Q: The target is a bacterial iron-dependent repressor of the DtxR family: MRLIDLPNKEWHSIERLEGPEEDCRRLLDLGLTPGEEIAIVQIAPLGDPLVVSIRGTRLALRRREASWICVQ

The starting antibody Fv is: VH: QVQLKQSGPGLVQPSQSLSITCTVSGFSLTDNNVHWVRQSPGKGLEWLGVIAYNGETYYNTPFTSRLSINKDNSKSQVFFKMNSLQSNDTAIYYCARQANPLDIAFDYWGQGTLVTVSA VL: DILLTQSPVILSVSPGERVSFSCRASQSVDPFLHWYQQRTNGSPRLLIKYASTLLSGIPSRFSGSGSGTDFTLSINSVESEDIADYYCQQDLGTPFTFGAGTKLELK

Modelled complex:
């Protein structure tokens, strides 16, 4: 189940990242790792970028990046 | 019940302006984006632009110089204006609601306004 | 711009047959692909979003599948009310673009 499929402002646990290896490595380096809790907290007018809350901080993501985040 | 109802002209002379009003009900313009899409024999379905919940507008590049989208939140109305129409602007023009903040899919559409630009 | 190529242009089928509509994107748009139905004289009707998520009120005979650049809309048993044009649309990036459509008609 992808983060972008779920209602915003609800917390979910990251299960895995599914996407290009180089892009997913960058997301992992930003702290988007399995086991962390994540929530969408703000969405720009056209859905891109969106802001997530992770590890007590806010991170801006492109919709495509968010589509690689699998949660449960 | 969500509805989008369109008004506007049917026949337009070359070089004239097109104005269409989209009156919405069942949802708030302060919480929803409204898009404009046209459908023509030559180009099919073509996205024209959007006015977002916060009043920001985004236009498809070919239309930037001649398209203006505005709204009145309290009247639940979105206003579409396009200048300098030519014959290849003949199309059915639609307003459409964005399905949700992350989905740029259009779950409710107006009935369409047929615009014919005489040759 | 992301080009969506739909094939075939026309599908002619008998009632009760299974039919599939193809949409191919010029780059990966997965999962940002949606399907619409448009009946004669009607406005487009959203059927499926995110390639495979069926909207509420759409008959279960409709389904969507695909990933990357290749996407399919299917009707498992065509009914006369399904006679329409079908369009795919991507929303990965602006400008949002549509395919040219596939017309479904009865033999």
């Amino acid at each position: 189940m992808r983060l972008i499929d779920l209602p915003n402002k609800e917390w979910h646990s990251i299960e895995r990242l599914e996407g290009p290896e180089e892009d997913c490595r960058r997301l992992l380096d930003l702290g988007l790792t399995p086991g962390e809790e994540i929530a969408i907290v703000q969405i720009a007018p056209l859905g891109d970028p969106l802001v997530v809350s992770i590890r007590g901080t806010r991170l801006a993501l492109r919709r495509r990046e968010a589509s690689w985040i699998c949660v449960q | 019940q969500v509805q989008l109802k369109q008004s506007g002209p049917g026949l337009v002379q070359p070089s004239q302006s097109l104005s269409i009003t989209c009156t919405v009900s069942g949802f708030s313009l302060t919480d929803n984006n409204v898009h404009w899409v046209r459908q023509s024999p030559g180009k099919g379905l073509e996205w024209l632009g959007v006015i977002a919940y916060n009043g920001e507008t985004y236009y498809n590049t070919p239309f930037t110089s001649r398209l203006s989208i505005n709204k009145d939140n309290s009247k639940s109305q979105v206003f579409f204006k396009m200048n300098s129409l030519q014959s290849n602007d003949t199309a059915i023009y639609y307003c459409a609601r964005q399905a949700n903040p992350l989905d740029i899919a259009f779950d409710y559409w107006g009935q369409g306004t047929l615009v014919t630009v005489s040759a | 711009d992301i080009l969506l190529t739909q094939s075939p242009v026309i599908l002619s089928v008998s009632p009760g047959e299974r039919v599939s509509f193809s949409c191919r994107a010029s780059q990966s748009v997965d999962p940002f692909l949606h399907w619409y139905q448009q009946r004669t004289n009607g406005s487009p009707r959203l059927l499926i979003k995110y390639a495979s998520t069926l909207l509420s009120g759409i008959p279960s005979r409709f389904s969507g599948s695909g990933s990357g650049t290749d996407f399919t809309l299917s009707i498992n048993s065509v009914e006369s009310e399904d006679i329409a044009d079908y369009y795919c649309q991507q929303d990965l990036g602006t400008p949002f673009t549509f395919g040219a459509g596939t017309k479904l008609e009865l033999k």

Where do they meet?

A: The site spans the target's I43 and P45–L46 loop, a patch around I4 and P7, and a helix bearing R63 and R64. Binder residues carry VH or VL, numbered sequentially along each chain; unprefixed residues are the target's. All structures and binding outcomes here are computed, not measured. Each step starts from the best design so far, the parent.

Q: True or false: VH E56->L with VL F32->I and VL L92->M would outperform the parent.

A: False, predicted binding is far worse. In the parent, VL F32 nestles among I4, R63, R64 and S67, and VL L92 touches R64. Losing the ring may matter, but the variant has no reliable pose to inspect.

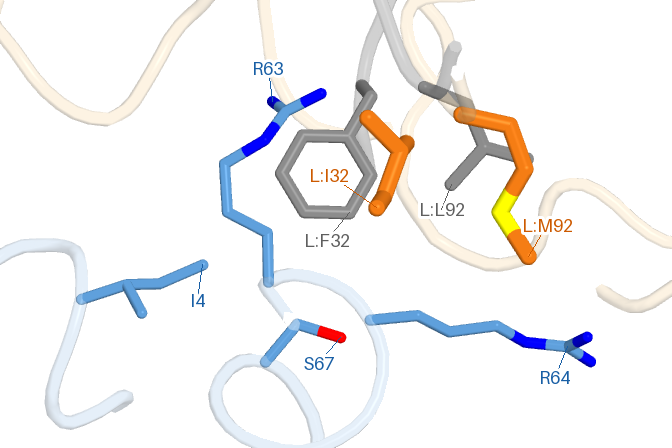
VL F32->I and VL L92->M near I4, R63, R64 and S67, with old side chains gray, new ones orange and target residues blue. Each close-up shows one of several predicted models, with close polar atoms joined by dashes; some don't hold up in repeat predictions, and the text doesn't count them.

Q: I'm worried VH E56->Y, VH L102->M and VL Y50->T might wreck binding. Should I be?

A: Yes, it is predicted to worsen greatly. VH L102 and VL Y50 both cover I4 in the parent, with the leucine also reaching I43. The variant cannot be placed confidently, leaving the cause open.

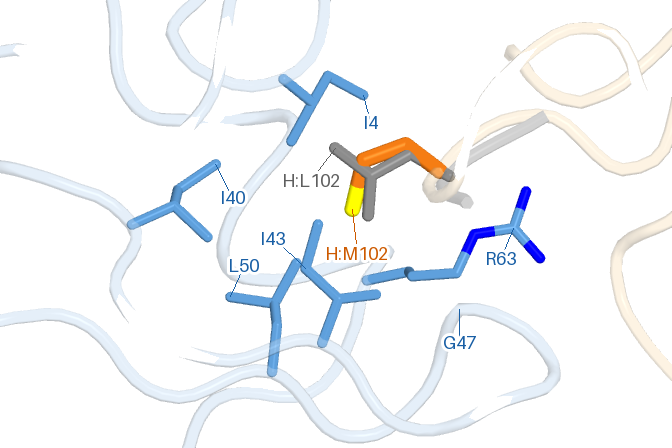
VH L102->M beside I4, I43, L50 and R63.

Q: Estimate whether VH N33->F, VH N54->Y and VL P31->S improve, impair or maintain binding.

A: They likely impair it severely. VH N33 hydrogen-bonds to the P45 backbone, which a phenylalanine side chain cannot do, and VL P31 rests against R2 and S67. No dependable pose emerges to show what replaces those contacts.

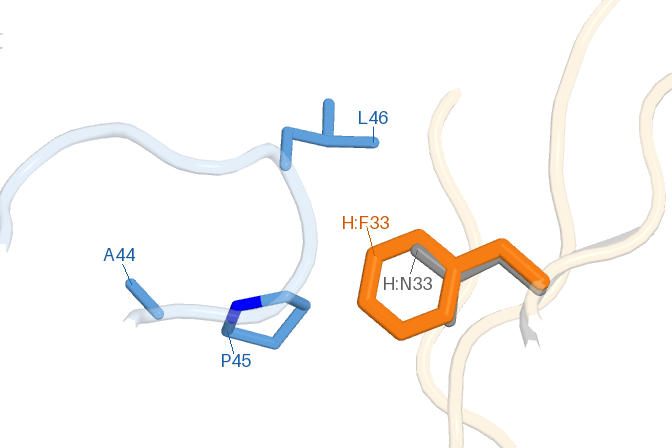
VH N33->F near A44, P45 and L46, with the variant overlaid on the parent's pose.

Q: Do VH N33->V, VH Y53->L and VH Q98->Y improve binding?

A: No, modelled binding is much worse. The swaps remove the VH N33 amide and the VH Y53 ring and hydroxyl, from residues that bond to the P45 and I43 backbone. That plausibly loosens the loop, though the new pose is uncertain.

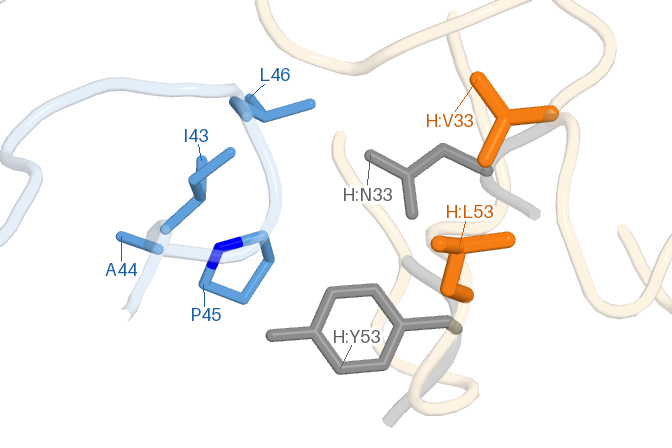
VH Y53->L and VH N33->V along I43 to L46.

Q: Would you expect VH D31->S, VH D103->I and VL L92->D to help engagement?

A: Yes, they should help, and this becomes the parent. VL D92 turns simple packing against R64 into a salt bridge, a plausible source of the gain. VH I103 only grazes I4 and R63, but nearby VH N100 and VH P101 now reach P7. VH position 31 makes no lasting contact either way.

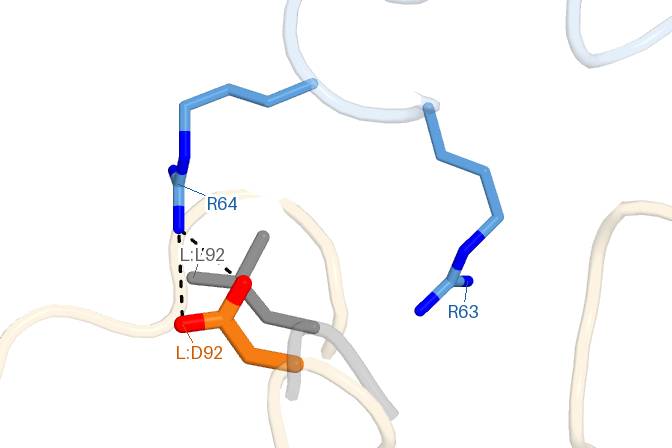
VL L92->D beside R63 and R64.

Q: True or false: VH Y53->K, VL F32->Y and VL D91->N would beat this parent.

A: False, predicted binding falls far short. VH K53 gives up the I43 backbone bond and P45 packing. VL N91 keeps its backbone bond to R63 without the salt bridge, and contacts with P7 disappear. VL Y32 adds contacts, apparently too little to compensate.

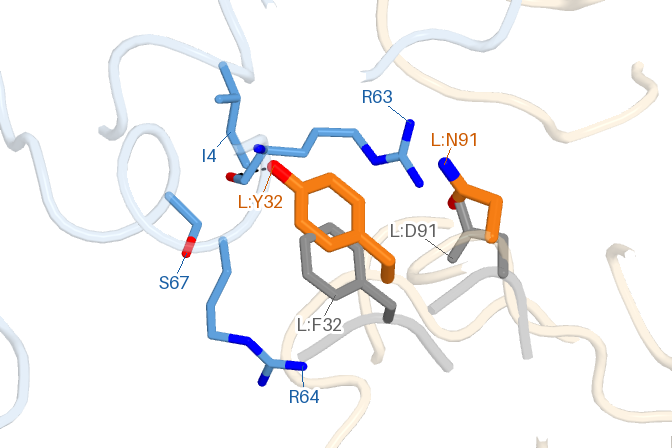
VL F32->Y and VL D91->N near I4, R63, R64 and S67.

Q: Should I worry about VH P101->D, VL F32->Y and VL D91->F?

A: Yes, expected binding drops sharply, with no trustworthy pose. VH P101 lies against P7 and I43, nonpolar neighbours that probably suit a carboxylate poorly, although the other swaps may contribute.

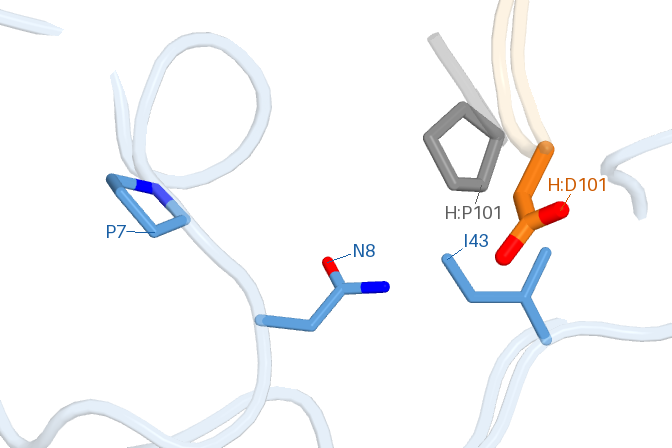
VH P101->D near P7, N8 and I43.

Q: What is your estimate for VH Y58->F, VL D92->K and VL F96->P?

A: They likely impair binding. VL K92 puts a positive charge beside R64, suggesting repulsion in place of the salt bridge. VH F58 keeps L46 but loses P45, and VL P96 loses a faint touch on L46.

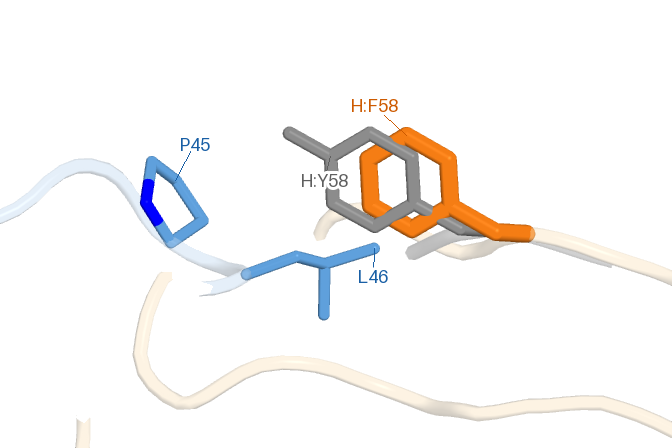
VH Y58->F beside P45 and L46.

Q: Does combining VH L102->N, VH I103->L, VL F32->I and VL Y50->F improve binding?

A: No, computed binding is far worse. VH L102 sits in a largely nonpolar pocket including I4, I43, G47 and L50. Asparagine bonds to N8 and the I4 backbone but leaves much of that pocket empty. VL I32 also loses R63, and VL F50 loses R2 and a bond to I4.

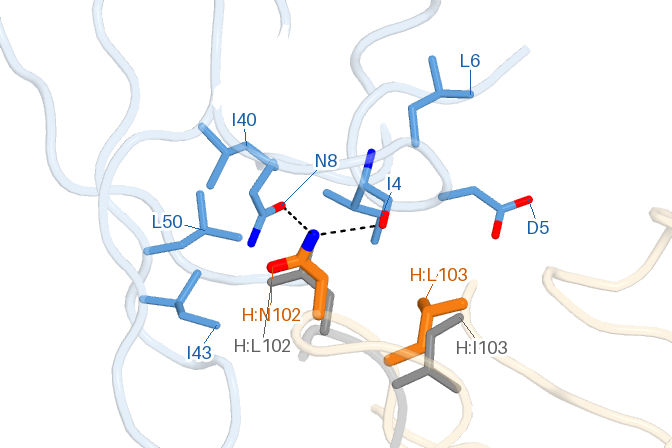
VH L102->N and VH I103->L among I4, N8, I43 and L50.

Q: Would you expect VL D30->Y, VL P31->S and VL D91->G to help?

A: Yes, engagement should improve, and all three carry forward. VL Y30 trades a backbone bond to R64 for packing against R64 and W68, while VL S31 lets go of S67. VL G91 loses the R63 salt bridge, which thus seems dispensable, but keeps its backbone bond. New bonds link the VL D92 backbone to R63 and VH N100 to I4.

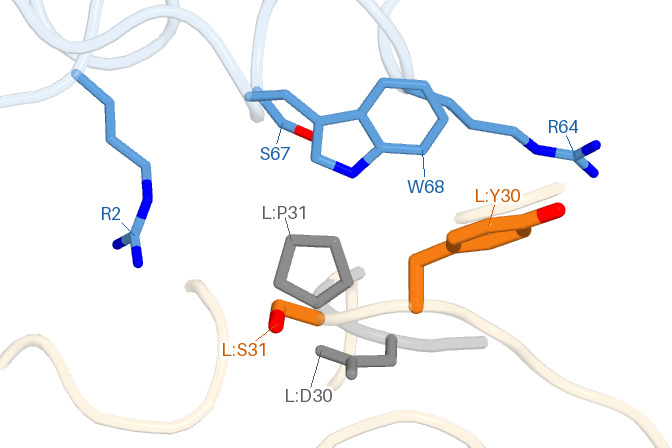
VL D30->Y and VL P31->S near R2, R64, S67 and W68.

Q: True or false: VH Y58->F, VH Q98->N and VL L55->M would outperform the parent.

A: True, by prediction, making this the new parent. The contacts don't explain why: VH F58 covers P45 and L46 as tyrosine does, and neither VH N98 nor VL M55 steadily touches the target.

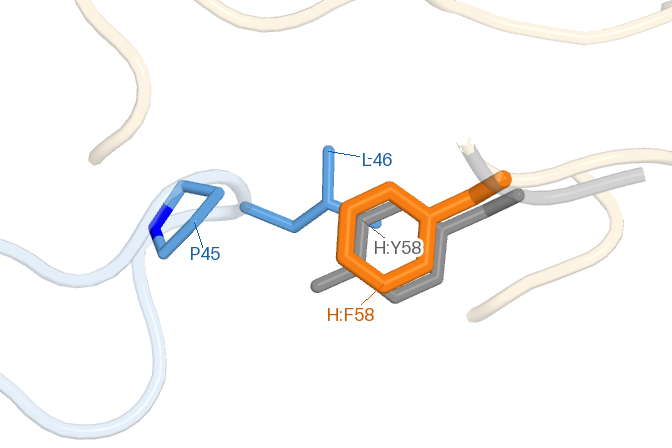
VH Y58->F next to P45 and L46.

Q: I'm worried about VH L102->F, VL F32->L and VL G91->D. Should I be?

A: Yes, binding is predicted to suffer badly, even though VH F102 reaches more of the pocket and VL D91 restores the R63 salt bridge. VL L32 loses I4 and R63, and VL D92 loses its backbone bond to R63, which may outweigh those gains.

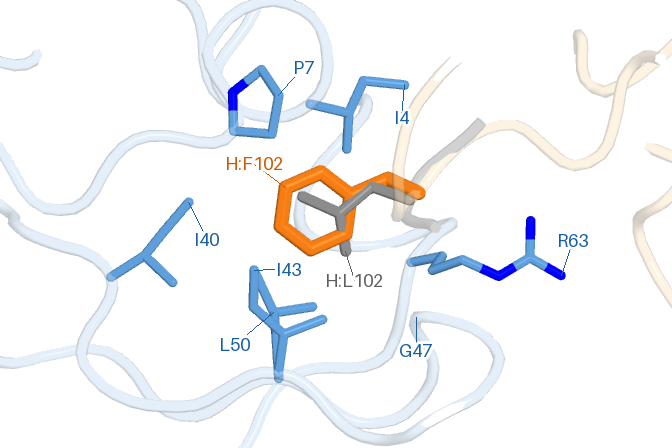
VH L102->F among I4, P7, I40, I43, L50 and R63.

Q: Estimate the effect of VH E56->L, VH F58->Y, VH N100->M and VL D92->R.

A: They likely impair binding heavily. VL R92 forfeits the R64 salt bridge, VH M100 loses the I4 backbone bond and P7 contact, and VH L56 only brushes P45. VH Y58 keeps the same partners, so seems the least likely cause.

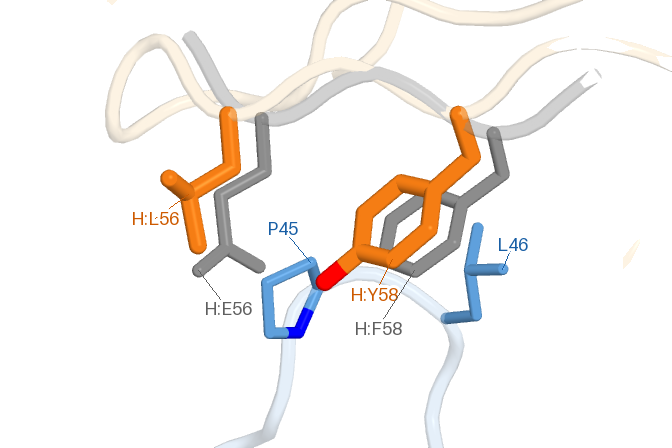
VH F58->Y and VH E56->L beside P45 and L46.

Q: Do VH V50->G, VL Y30->W and VL F32->D improve binding?

A: No, modelled binding is much weaker. VL D32 gains a salt bridge to R63 but surrenders the ring's packing across I4, R63 and R64, so charge seems a poor substitute here. VL W30 reaches P20 and W68 but loses a hydrogen bond to R64, and VH G50 drops a marginal L46 contact.

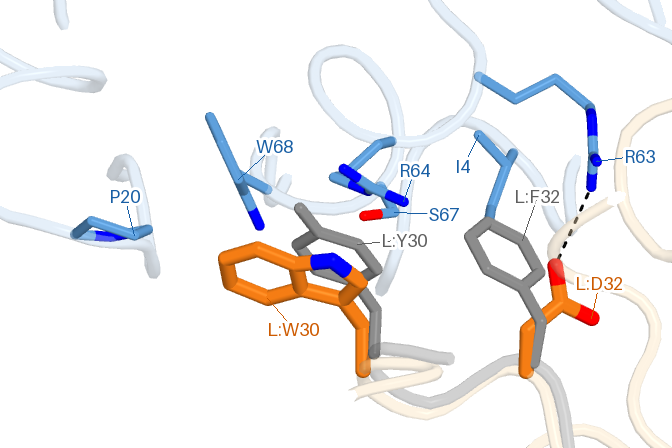
VL Y30->W and VL F32->D near I4, P20, R63, R64 and W68.

Q: Would you expect VH A99->P, VH A105->M, VL Y30->S and VL M55->L to help?

A: Yes, they should help, and they are kept. VL S30 still touches R64 without tyrosine's hydrogen bond, while the VL S28 backbone gains one to R64. The other swaps make no steady contact; the VH pair might shape CDR-H3, but the contacts don't settle it.

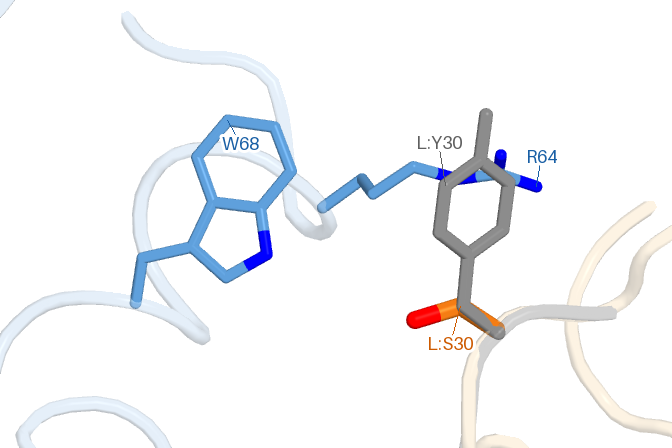
VL Y30->S beside R64 and W68.

Q: Which design is best overall?

A: This one, with a confident modelled interface and far better predicted binding than the start: VH: QVQLKQSGPGLVQPSQSLSITCTVSGFSLTSNNVHWVRQSPGKGLEWLGVIAYNGETFYNTPFTSRLSINKDNSKSQVFFKMNSLQSNDTAIYYCARNPNPLIIMFDYWGQGTLVTVSA VL: DILLTQSPVILSVSPGERVSFSCRASQSVSSFLHWYQQRTNGSPRLLIKYASTLLSGIPSRFSGSGSGTDFTLSINSVESEDIADYYCQQGDGTPFTFGAGTKLELK

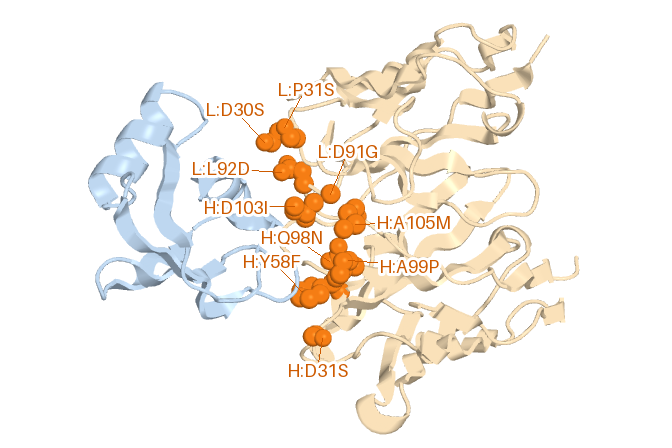
The final complex, target pale blue and binder pale orange, with side chains changed from the start as orange spheres.

Q: What does this target want from a binder?

A: The swaps come in groups, so single-position lessons are inferences. Around R63 and R64, the predictions favor phenylalanine at VL 32, an acid at VL 92, and backbone bonds from VL G91 and VL D92. Between I4 and I43 they favor leucine at VH 102, flanked by nonpolar VH P101 and VH I103, with VH N100 bonding to the I4 backbone and VL Y50 packing nearby. Along I43 to L46, they favor hydrogen bonds from VH N33 and VH Y53, plus an aromatic ring at VH 58.

They disfavor positive charge at VL 92, polar side chains at VH 101 or VH 102, and every tested combination that replaces VL F32, VH L102, VH N33 or VH Y53, even when new contacts appear.